# Mutating a nanobody against a HigB family toxin

The target is a HigB family toxin from a type II toxin-antitoxin system of Pseudomonadota.

Target sequence: MRIISKTALVQFWTAHPQAESRLQAWYAALSKCQASDFNELKQTFSTADYVPKKYTVFDVGGNAYRVIAVIHYNTQMAYIRAVLTHAEYDKWTKDNRGK

Starting nanobody sequence: EVQLVESGGGLVQPGGSLTLSCAASGFSVRDASSAWYRQAPGKKRELVAGIQPFGFTLYMDSVKGRFTISRDNAKNSVYLQMNSLRAEDTAVYYCATDYFYTADGRGEEERLWGQGTLVTVSS

Computed backbone of the complex, before any changes:
């Protein structure tokens, strides 16, 4: 898939240097992924979660980080909406997942 | 036509404050990842602070507790409040955003930069 944007990852790991290698590996894996739906995506990203209103949530570095994206399977585009620590993701779910 | 227009730079004494503004046109800042960068003479451009679409913020250690990034969706603008300014904060400050959507369906990510605004901290 084409990922929009790598800059969101670079900004995050500039502030969280320990995240760089894991986010680069995630970026490479999603760039190679050609899944046509969420079920096929889980073959590559087994811990990925779908959150209502079209968010796909990826676990990166086990429990350390989350990437929130909107994936357009028809055009093979992935739009990064947030790159979060575990604590920030917990806050995000409080604000978004129950709606 | 998308663009960023920065304002608010100037000369201030150490310990002073400035507010930088970045007005966006042609896209919504609500759905974009925005940031402030700075470049001192003879140095590489460096990240200062970032704000993500859901309002999560990032700060470099050198500015934590002194600078605050914020977004006003109604004014389509991003701000950097700079407090307790020091001589080492002297730089040209740039607003940047990752704009990703266009009405023509060419959904390309484009990093947009403002022209920069000079901040000079001098006694």
């Amino acid at each position: 898939m084409r990922i929009i944007s790598k800059t969101a990852l670079v900004q995050f790991w500039t502030a969280h240097p320990q995240a760089e290698s894991r986010l680069q590996a995630w970026y490479a894996a999603l760039s190679k992924c050609q899944a046509s739906d969420f079920n096929e995506l889980k073959q590559t990203f087994s811990t990925a979660d779908y959150v209502p209103k079209k968010y796909t949530v990826f676990d990166v570095g086990g429990n350390a980080y989350r990437v929130i994206a909107v994936i357009h399977y028809n055009t093979q585009m992935a739009y990064i909406r947030a790159v979060l620590t575990h604590a920030e993701y917990d806050k995000w779910t409080k604000d978004n997942r129950g709606k | 036509e998308v663009q960023l227009v920065e304002s608010g730079g100037g000369l201030v004494q150490p310990g002073g404050s400035l507010t930088l503004s970045c007005a966006a046109s042609g896209f919504s800042v609500r759905d974009a990842s925005s940031a402030w960068y700075r470049q001192a003479p003879g140095k590489k451009r460096e990240l200062v602070a970032g704000i993500q679409p859901f309002g999560f913020t990032l700060y470099m250690d050198s500015v934590k507790g002194r600078f605050t990034i914020s977004r006003d969706n109604a004014k389509n603008s991003v701000y950097l409040q700079m407090n307790s300014l020091r001589a080492e904060d002297t730089a040209v400050y740039y607003c940047a955003t990752d704009y990703f959507y266009t009405a023509d369906g060419r959904g390309e990510e484009e990093r947009l930069w403002g022209q920069g605004t000079l901040v000079t901290v001098s006694s």

The site spans target strands, including R2, I4 and Y79 to L84, and helical residues such as T7, Q11 and W92. The nanobody meets it mainly through CDR2, CDR3 and several framework residues. Numbering runs sequentially along each chain and follows no antibody scheme. All structures and binding effects here are computed, not measured.

## Q52K/L58D

Is Q52K/L58D predicted to help or hurt binding? It hurts badly.

In CDR2, Q52 hydrogen-bonds to the backbone of target V83, and L58 rests against target Q11, F12 and A15. The variant cannot be placed reliably on the target, so its contacts are unknown and neither new charge can be singled out. The starting nanobody remains the working design.

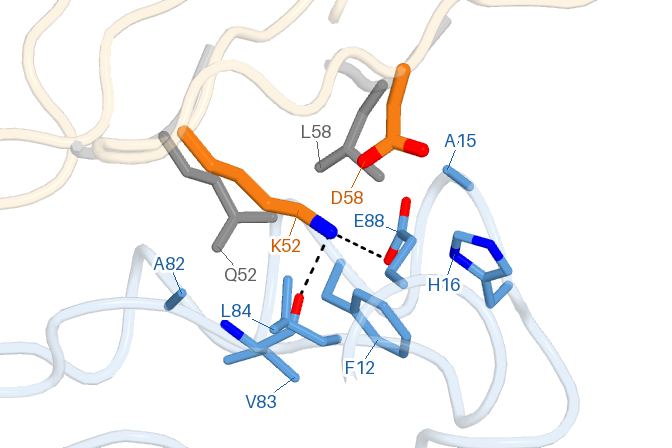
Q52K/L58D near target F12, A15 and V83, with old side chains in gray, new ones in orange and target residues in blue. Dashes in these pictures mark polar contacts in a single prediction; the discussion ignores those that don't recur across predictions.

## R111L

What happens to binding in the R111L variant? It likely goes up.

In CDR3, arginine's hydrogen bond to target T7 gives way to leucine packing. Binder S33 also loses its bond to target Q11, and binder D98 its contact with target T7. The gain despite these losses suggests that an uncharged side chain suits this spot. R111L joins the working design.

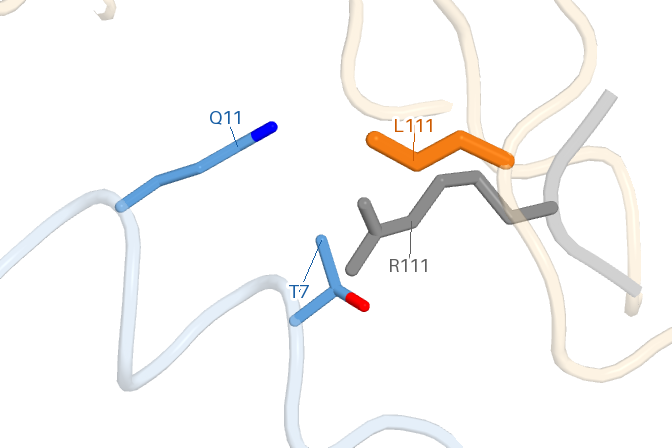
R111L beside target T7 and Q11.

## F54R

True or false: relative to the working design, F54R would favor binding? False; it is predicted to weaken it.

Binder F54 sits among target Y55, R81, A82 and W92. Arginine hydrogen-bonds to target Y55 and N96 but leaves W92, and placing a positive charge beside target R81 is plausibly costly. The binder keeps F54.

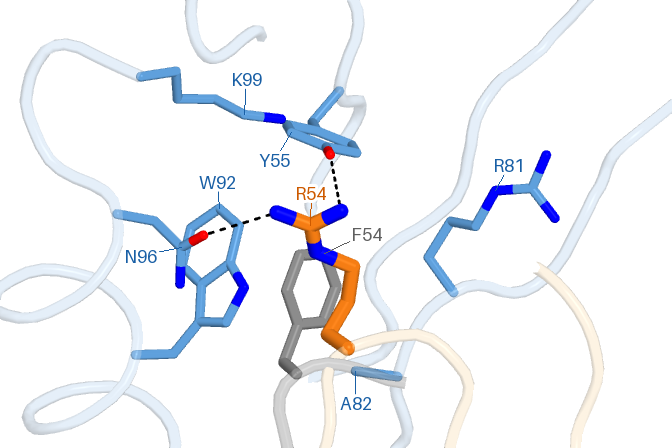
F54R among target Y55, R81, W92 and N96.

## T57S/L111Y

Should T57S/L111Y help or hurt? Neither, by prediction.

Threonine and serine at position 57 both only graze target E88. Tyrosine at 111 keeps the contact with target T7 and adds a hydrogen bond to Q11, without a net benefit for the pair. Neither mutation is kept at this step.

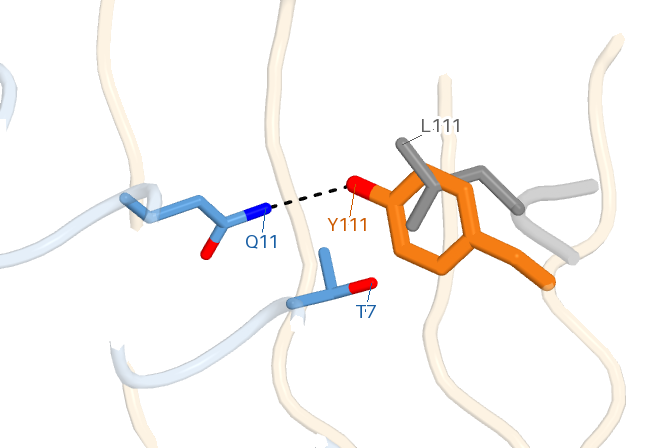
L111Y beside target T7 and Q11.

## F100V

What happens to binding with F100V? It likely stays put.

The CDR3 phenylalanine lies against target I4, which the shorter valine scarcely reaches. That packing appears dispensable here, though the binder retains F100.

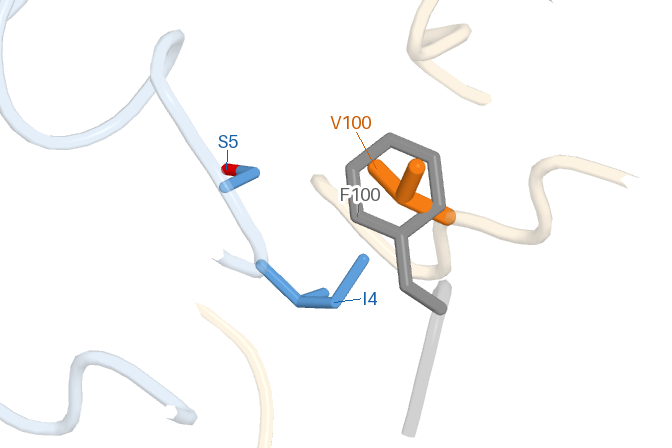
F100V near target I4 and S5.

## G107V

True or false: G107V would favor binding? True, as modelled.

This CDR3 glycine has no lasting target contact. Valine reaches target I4, while binder Y101 settles against target Y79. Added nonpolar contact or a less flexible loop could explain the gain. G107V is carried forward.

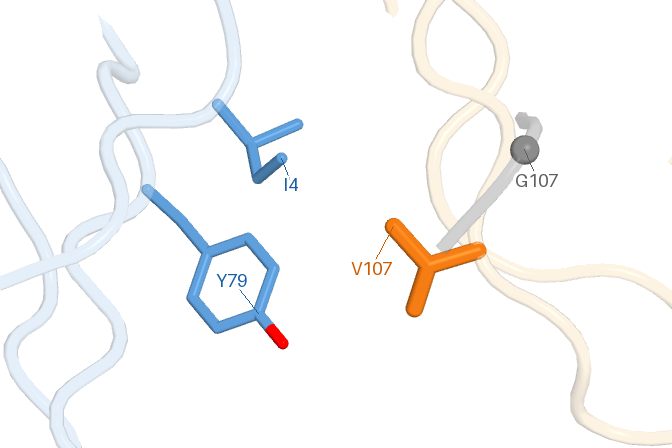
G107V near target I4 and Y79, with the old binder superimposed on the new pose.

## P53Y/Y101V

Does P53Y/Y101V help or hurt predicted binding? Neither.

Tyrosine at 53 leans on target R81 as proline does. Valine at 101 gives up target Y79, while binder F54 and E109 pick up target I68 and I4, respectively. These shifts may cancel, and the working design is unchanged.

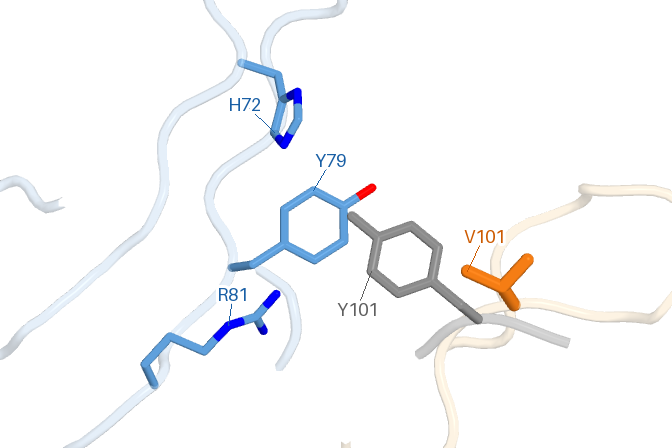
Y101V near target H72, Y79 and R81.

## L58Q/E109W

How does binding respond to L58Q/E109W? It likely holds steady.

Glutamine at 58 keeps target F12 and A15 but loses Q11. Tryptophan at 109 trades a salt bridge with target R2 for contact with I4 and S5. Binder E108 takes over that bridge, perhaps compensating, while binder Y101 and V107 lose their packing. The pair is set aside.

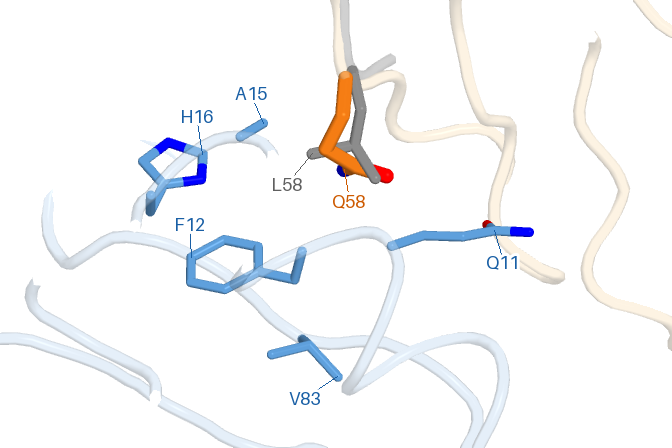
L58Q beside target Q11, F12 and A15.

## F54L/L111Y

True or false: F54L/L111Y would improve on the working design? True; predicted binding strengthens.

Leucine at 54 exchanges target Y55 for I68, retains R81, A82 and W92, and forms a backbone-to-backbone hydrogen bond with R81. Tyrosine at 111 again bonds to target Q11. Binder F56 gains target A82, and binder V107 moves from target I4 to M77, its backbone bonding to target R2. Binder Y101 loses target Y79.

The smaller leucine may let CDR2 sit closer, but neither mutation is tested alone, so the credit belongs to the pair. Both are kept.

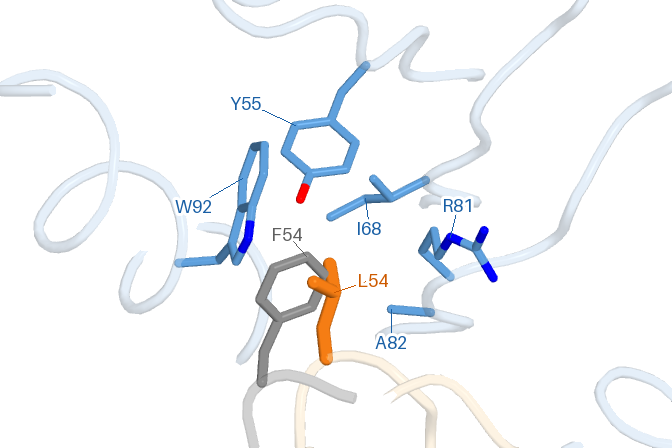
F54L among target Y55, I68, R81, A82 and W92.

## L58N/Y111E

Is L58N/Y111E expected to help or hurt? It hurts.

Asparagine at 58 contacts target F12 and A15 instead of Q11. Glutamate at 111 loses the bond to target Q11 and hardly reaches T7. In the framework, binder Y37 loses its bond to target Q11, and binder M60 leaves target T14 and A15. The hold on this helix seems to loosen, and the pair is dropped.

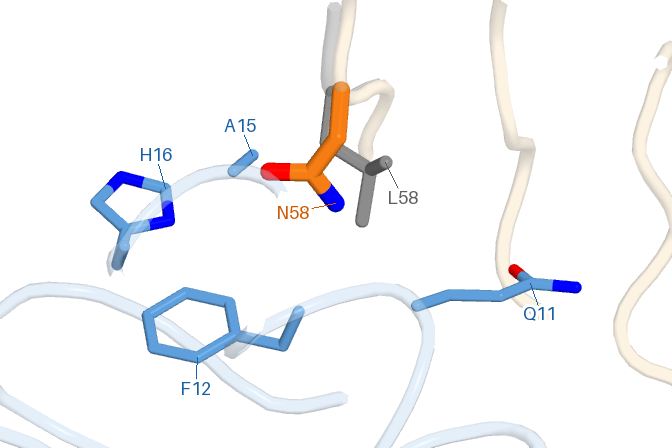
L58N beside target Q11, F12 and A15.

## Y111H

What happens to binding in the Y111H variant? It likely stays the same.

Histidine loses the bond to target Q11 and only brushes T7. In possible compensation, binder D98 packs against target T7 and binder D31 forms a salt bridge with target R81. The working design keeps Y111.

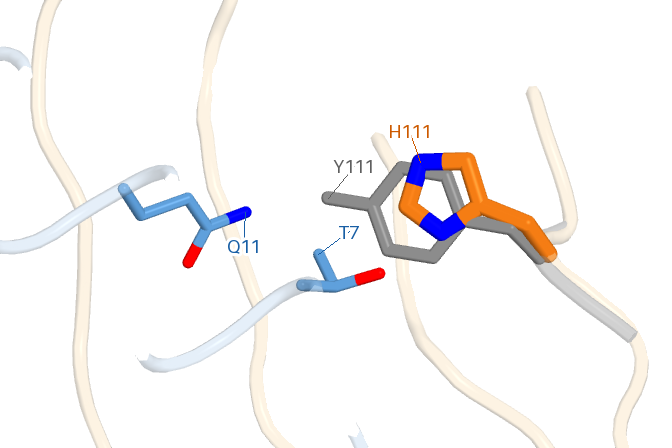
Y111H beside target T7 and Q11.

## L54E/Y111F

True or false: L54E/Y111F would favor binding? False; predicted binding is essentially unaffected.

Glutamate at 54 loses target I68 and W92 but keeps the backbone bond, adding a salt bridge to target R81 and a hydrogen bond to Y55. These polar contacts may replace the lost packing. Phenylalanine at 111 still meets target T7 but lacks the hydroxyl to bond with Q11. Neither is adopted.

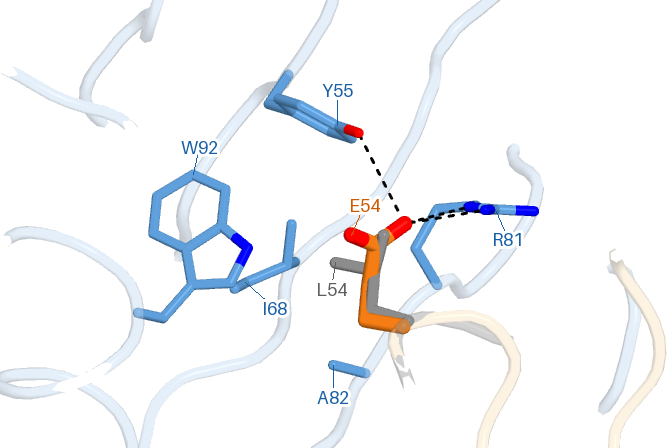
L54E among target Y55, I68, R81 and W92.

## F56I/E109N

Does F56I/E109N help or hurt modelled binding? Neither.

Binder F56 spans target A82, L84, E88 and W92, whereas isoleucine reaches only L84. Asparagine at 109 preserves the contact with target I4. Salt bridges from binder D31 and E108 to target R81 and R2, respectively, may offset the missing ring. The working design stands.

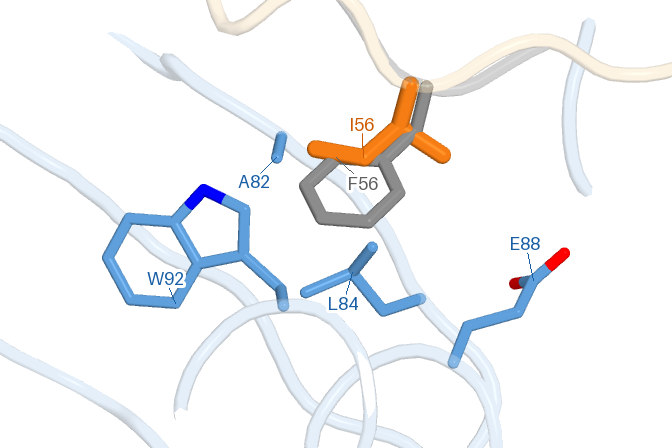
F56I near target A82, L84, E88 and W92.

## Q52N/E108T

What does Q52N/E108T do to binding? It likely falls sharply.

Asparagine at 52, one carbon shorter than glutamine, still touches target A82 but loses the hydrogen bond to the V83 backbone. Threonine at 108 gives up only a marginal contact with target R2. The backbone bonds made by binder L54 and V107 also disappear. Lost reach at 52 is a plausible cause, though this step does not isolate it. Both mutations are discarded.

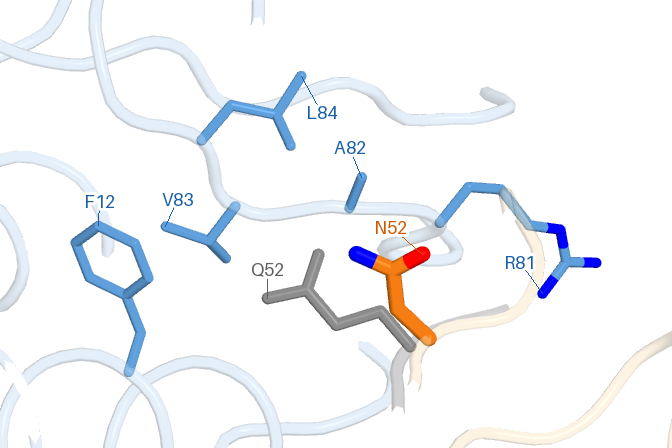
Q52N beside target R81, A82 and V83.

## P53V

True or false: P53V would strengthen binding? False; little change is expected.

Proline and valine, both small and nonpolar, rest against target R81 alike. The binder keeps proline.

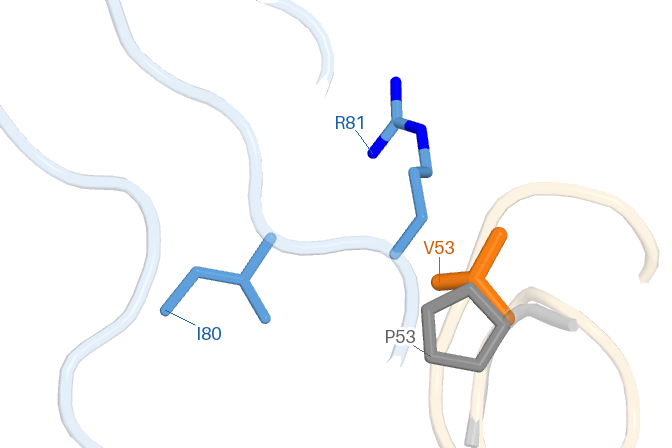
P53V beside target I80 and R81.

## D31I

Is D31I predicted to help or hurt? Neither.

Either residue at this CDR1 position only skims target R81, so the salt bridge seen in some variants appears optional. The binder keeps aspartate.

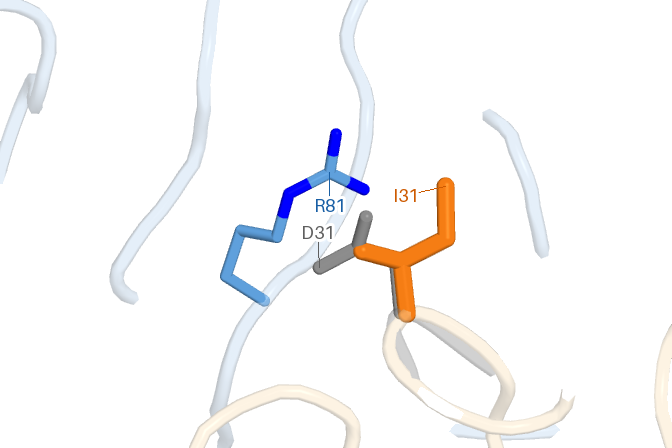
D31I near target R81.

## F56Y

What happens to binding with F56Y? It likely stays level.

Tyrosine retains target L84 and W92 but loses A82 and E88. Binder L54 parts from target W92, while binder D31 bridges to target R81. The added hydroxyl brings no evident advantage, and the mutation is not kept.

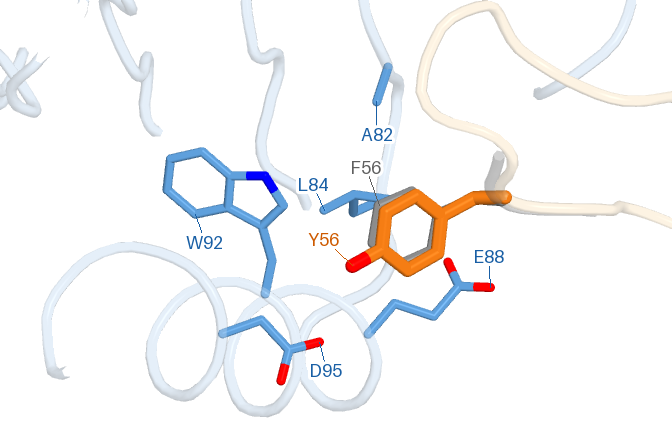
F56Y near target A82, L84, E88 and W92.

## Q52N/D98T

True or false: Q52N/D98T would favor binding? False; it is predicted to weaken it greatly.

Asparagine again misses the backbone of target V83. Threonine at 98 loses the hydrogen bond to target S5, although binder E109 supplies another. Large losses with different partner mutations point toward Q52N without proving it responsible. The pair is rejected.

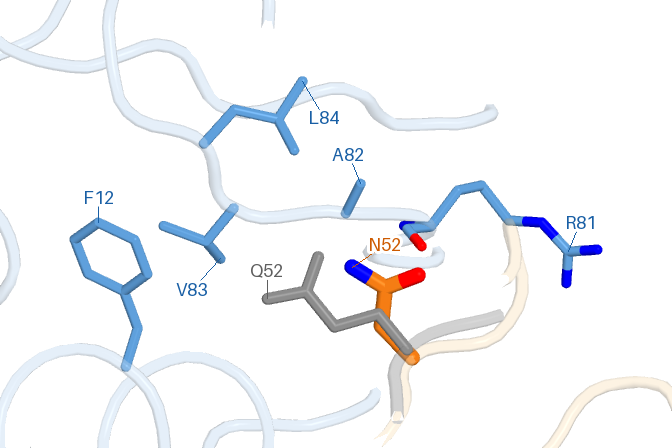
Q52N beside target A82, V83 and L84.

## L58N

Does L58N alone help or hurt predicted binding? Neither.

Asparagine shifts from target Q11 to F12. Binder Y37 and L47 lose target Q11, and binder M60 loses target A15, while binder D98 gains a hydrogen bond to target T7. This tolerance suggests that the L58N/Y111E loss comes from Y111E or from the combination. The binder keeps L58.

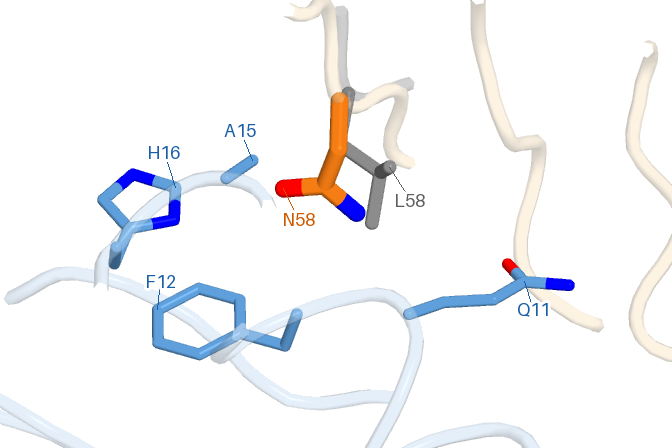
L58N near target Q11, F12, A15 and H16.

## The resulting design

The best design in the series carries F54L/G107V/R111Y and is predicted to bind far better than the start, with a confidently modelled interface.

Final sequence: EVQLVESGGGLVQPGGSLTLSCAASGFSVRDASSAWYRQAPGKKRELVAGIQPLGFTLYMDSVKGRFTISRDNAKNSVYLQMNSLRAEDTAVYYCATDYFYTADGRVEEEYLWGQGTLVTVSS

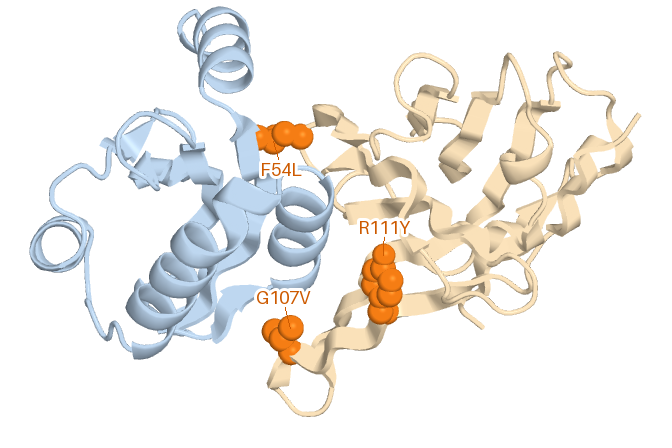
The whole complex, with the target in pale blue, the binder in pale orange and side chains that differ from the start as orange spheres.

## What this target wants from a binder

The predictions favor a CDR2 that hydrogen-bonds to the target backbone at R81 and V83. Glutamine at binder position 52 appears central: every variant replacing it fares far worse, though each carries a second mutation. At 54, leucine fits among target I68, A82 and W92, and glutamate is tolerated in a pair.

In CDR3, they favor valine over glycine at 107 and an uncharged residue at 111, such as leucine or tyrosine, against target T7. Binder positions 31, 53, 56, 58, 100 and 109 can accept substitutions with little predicted effect. The changes to avoid are shortening or charging residue 52, placing a positive charge at 54 beside target R81, and probably putting either charge at 111.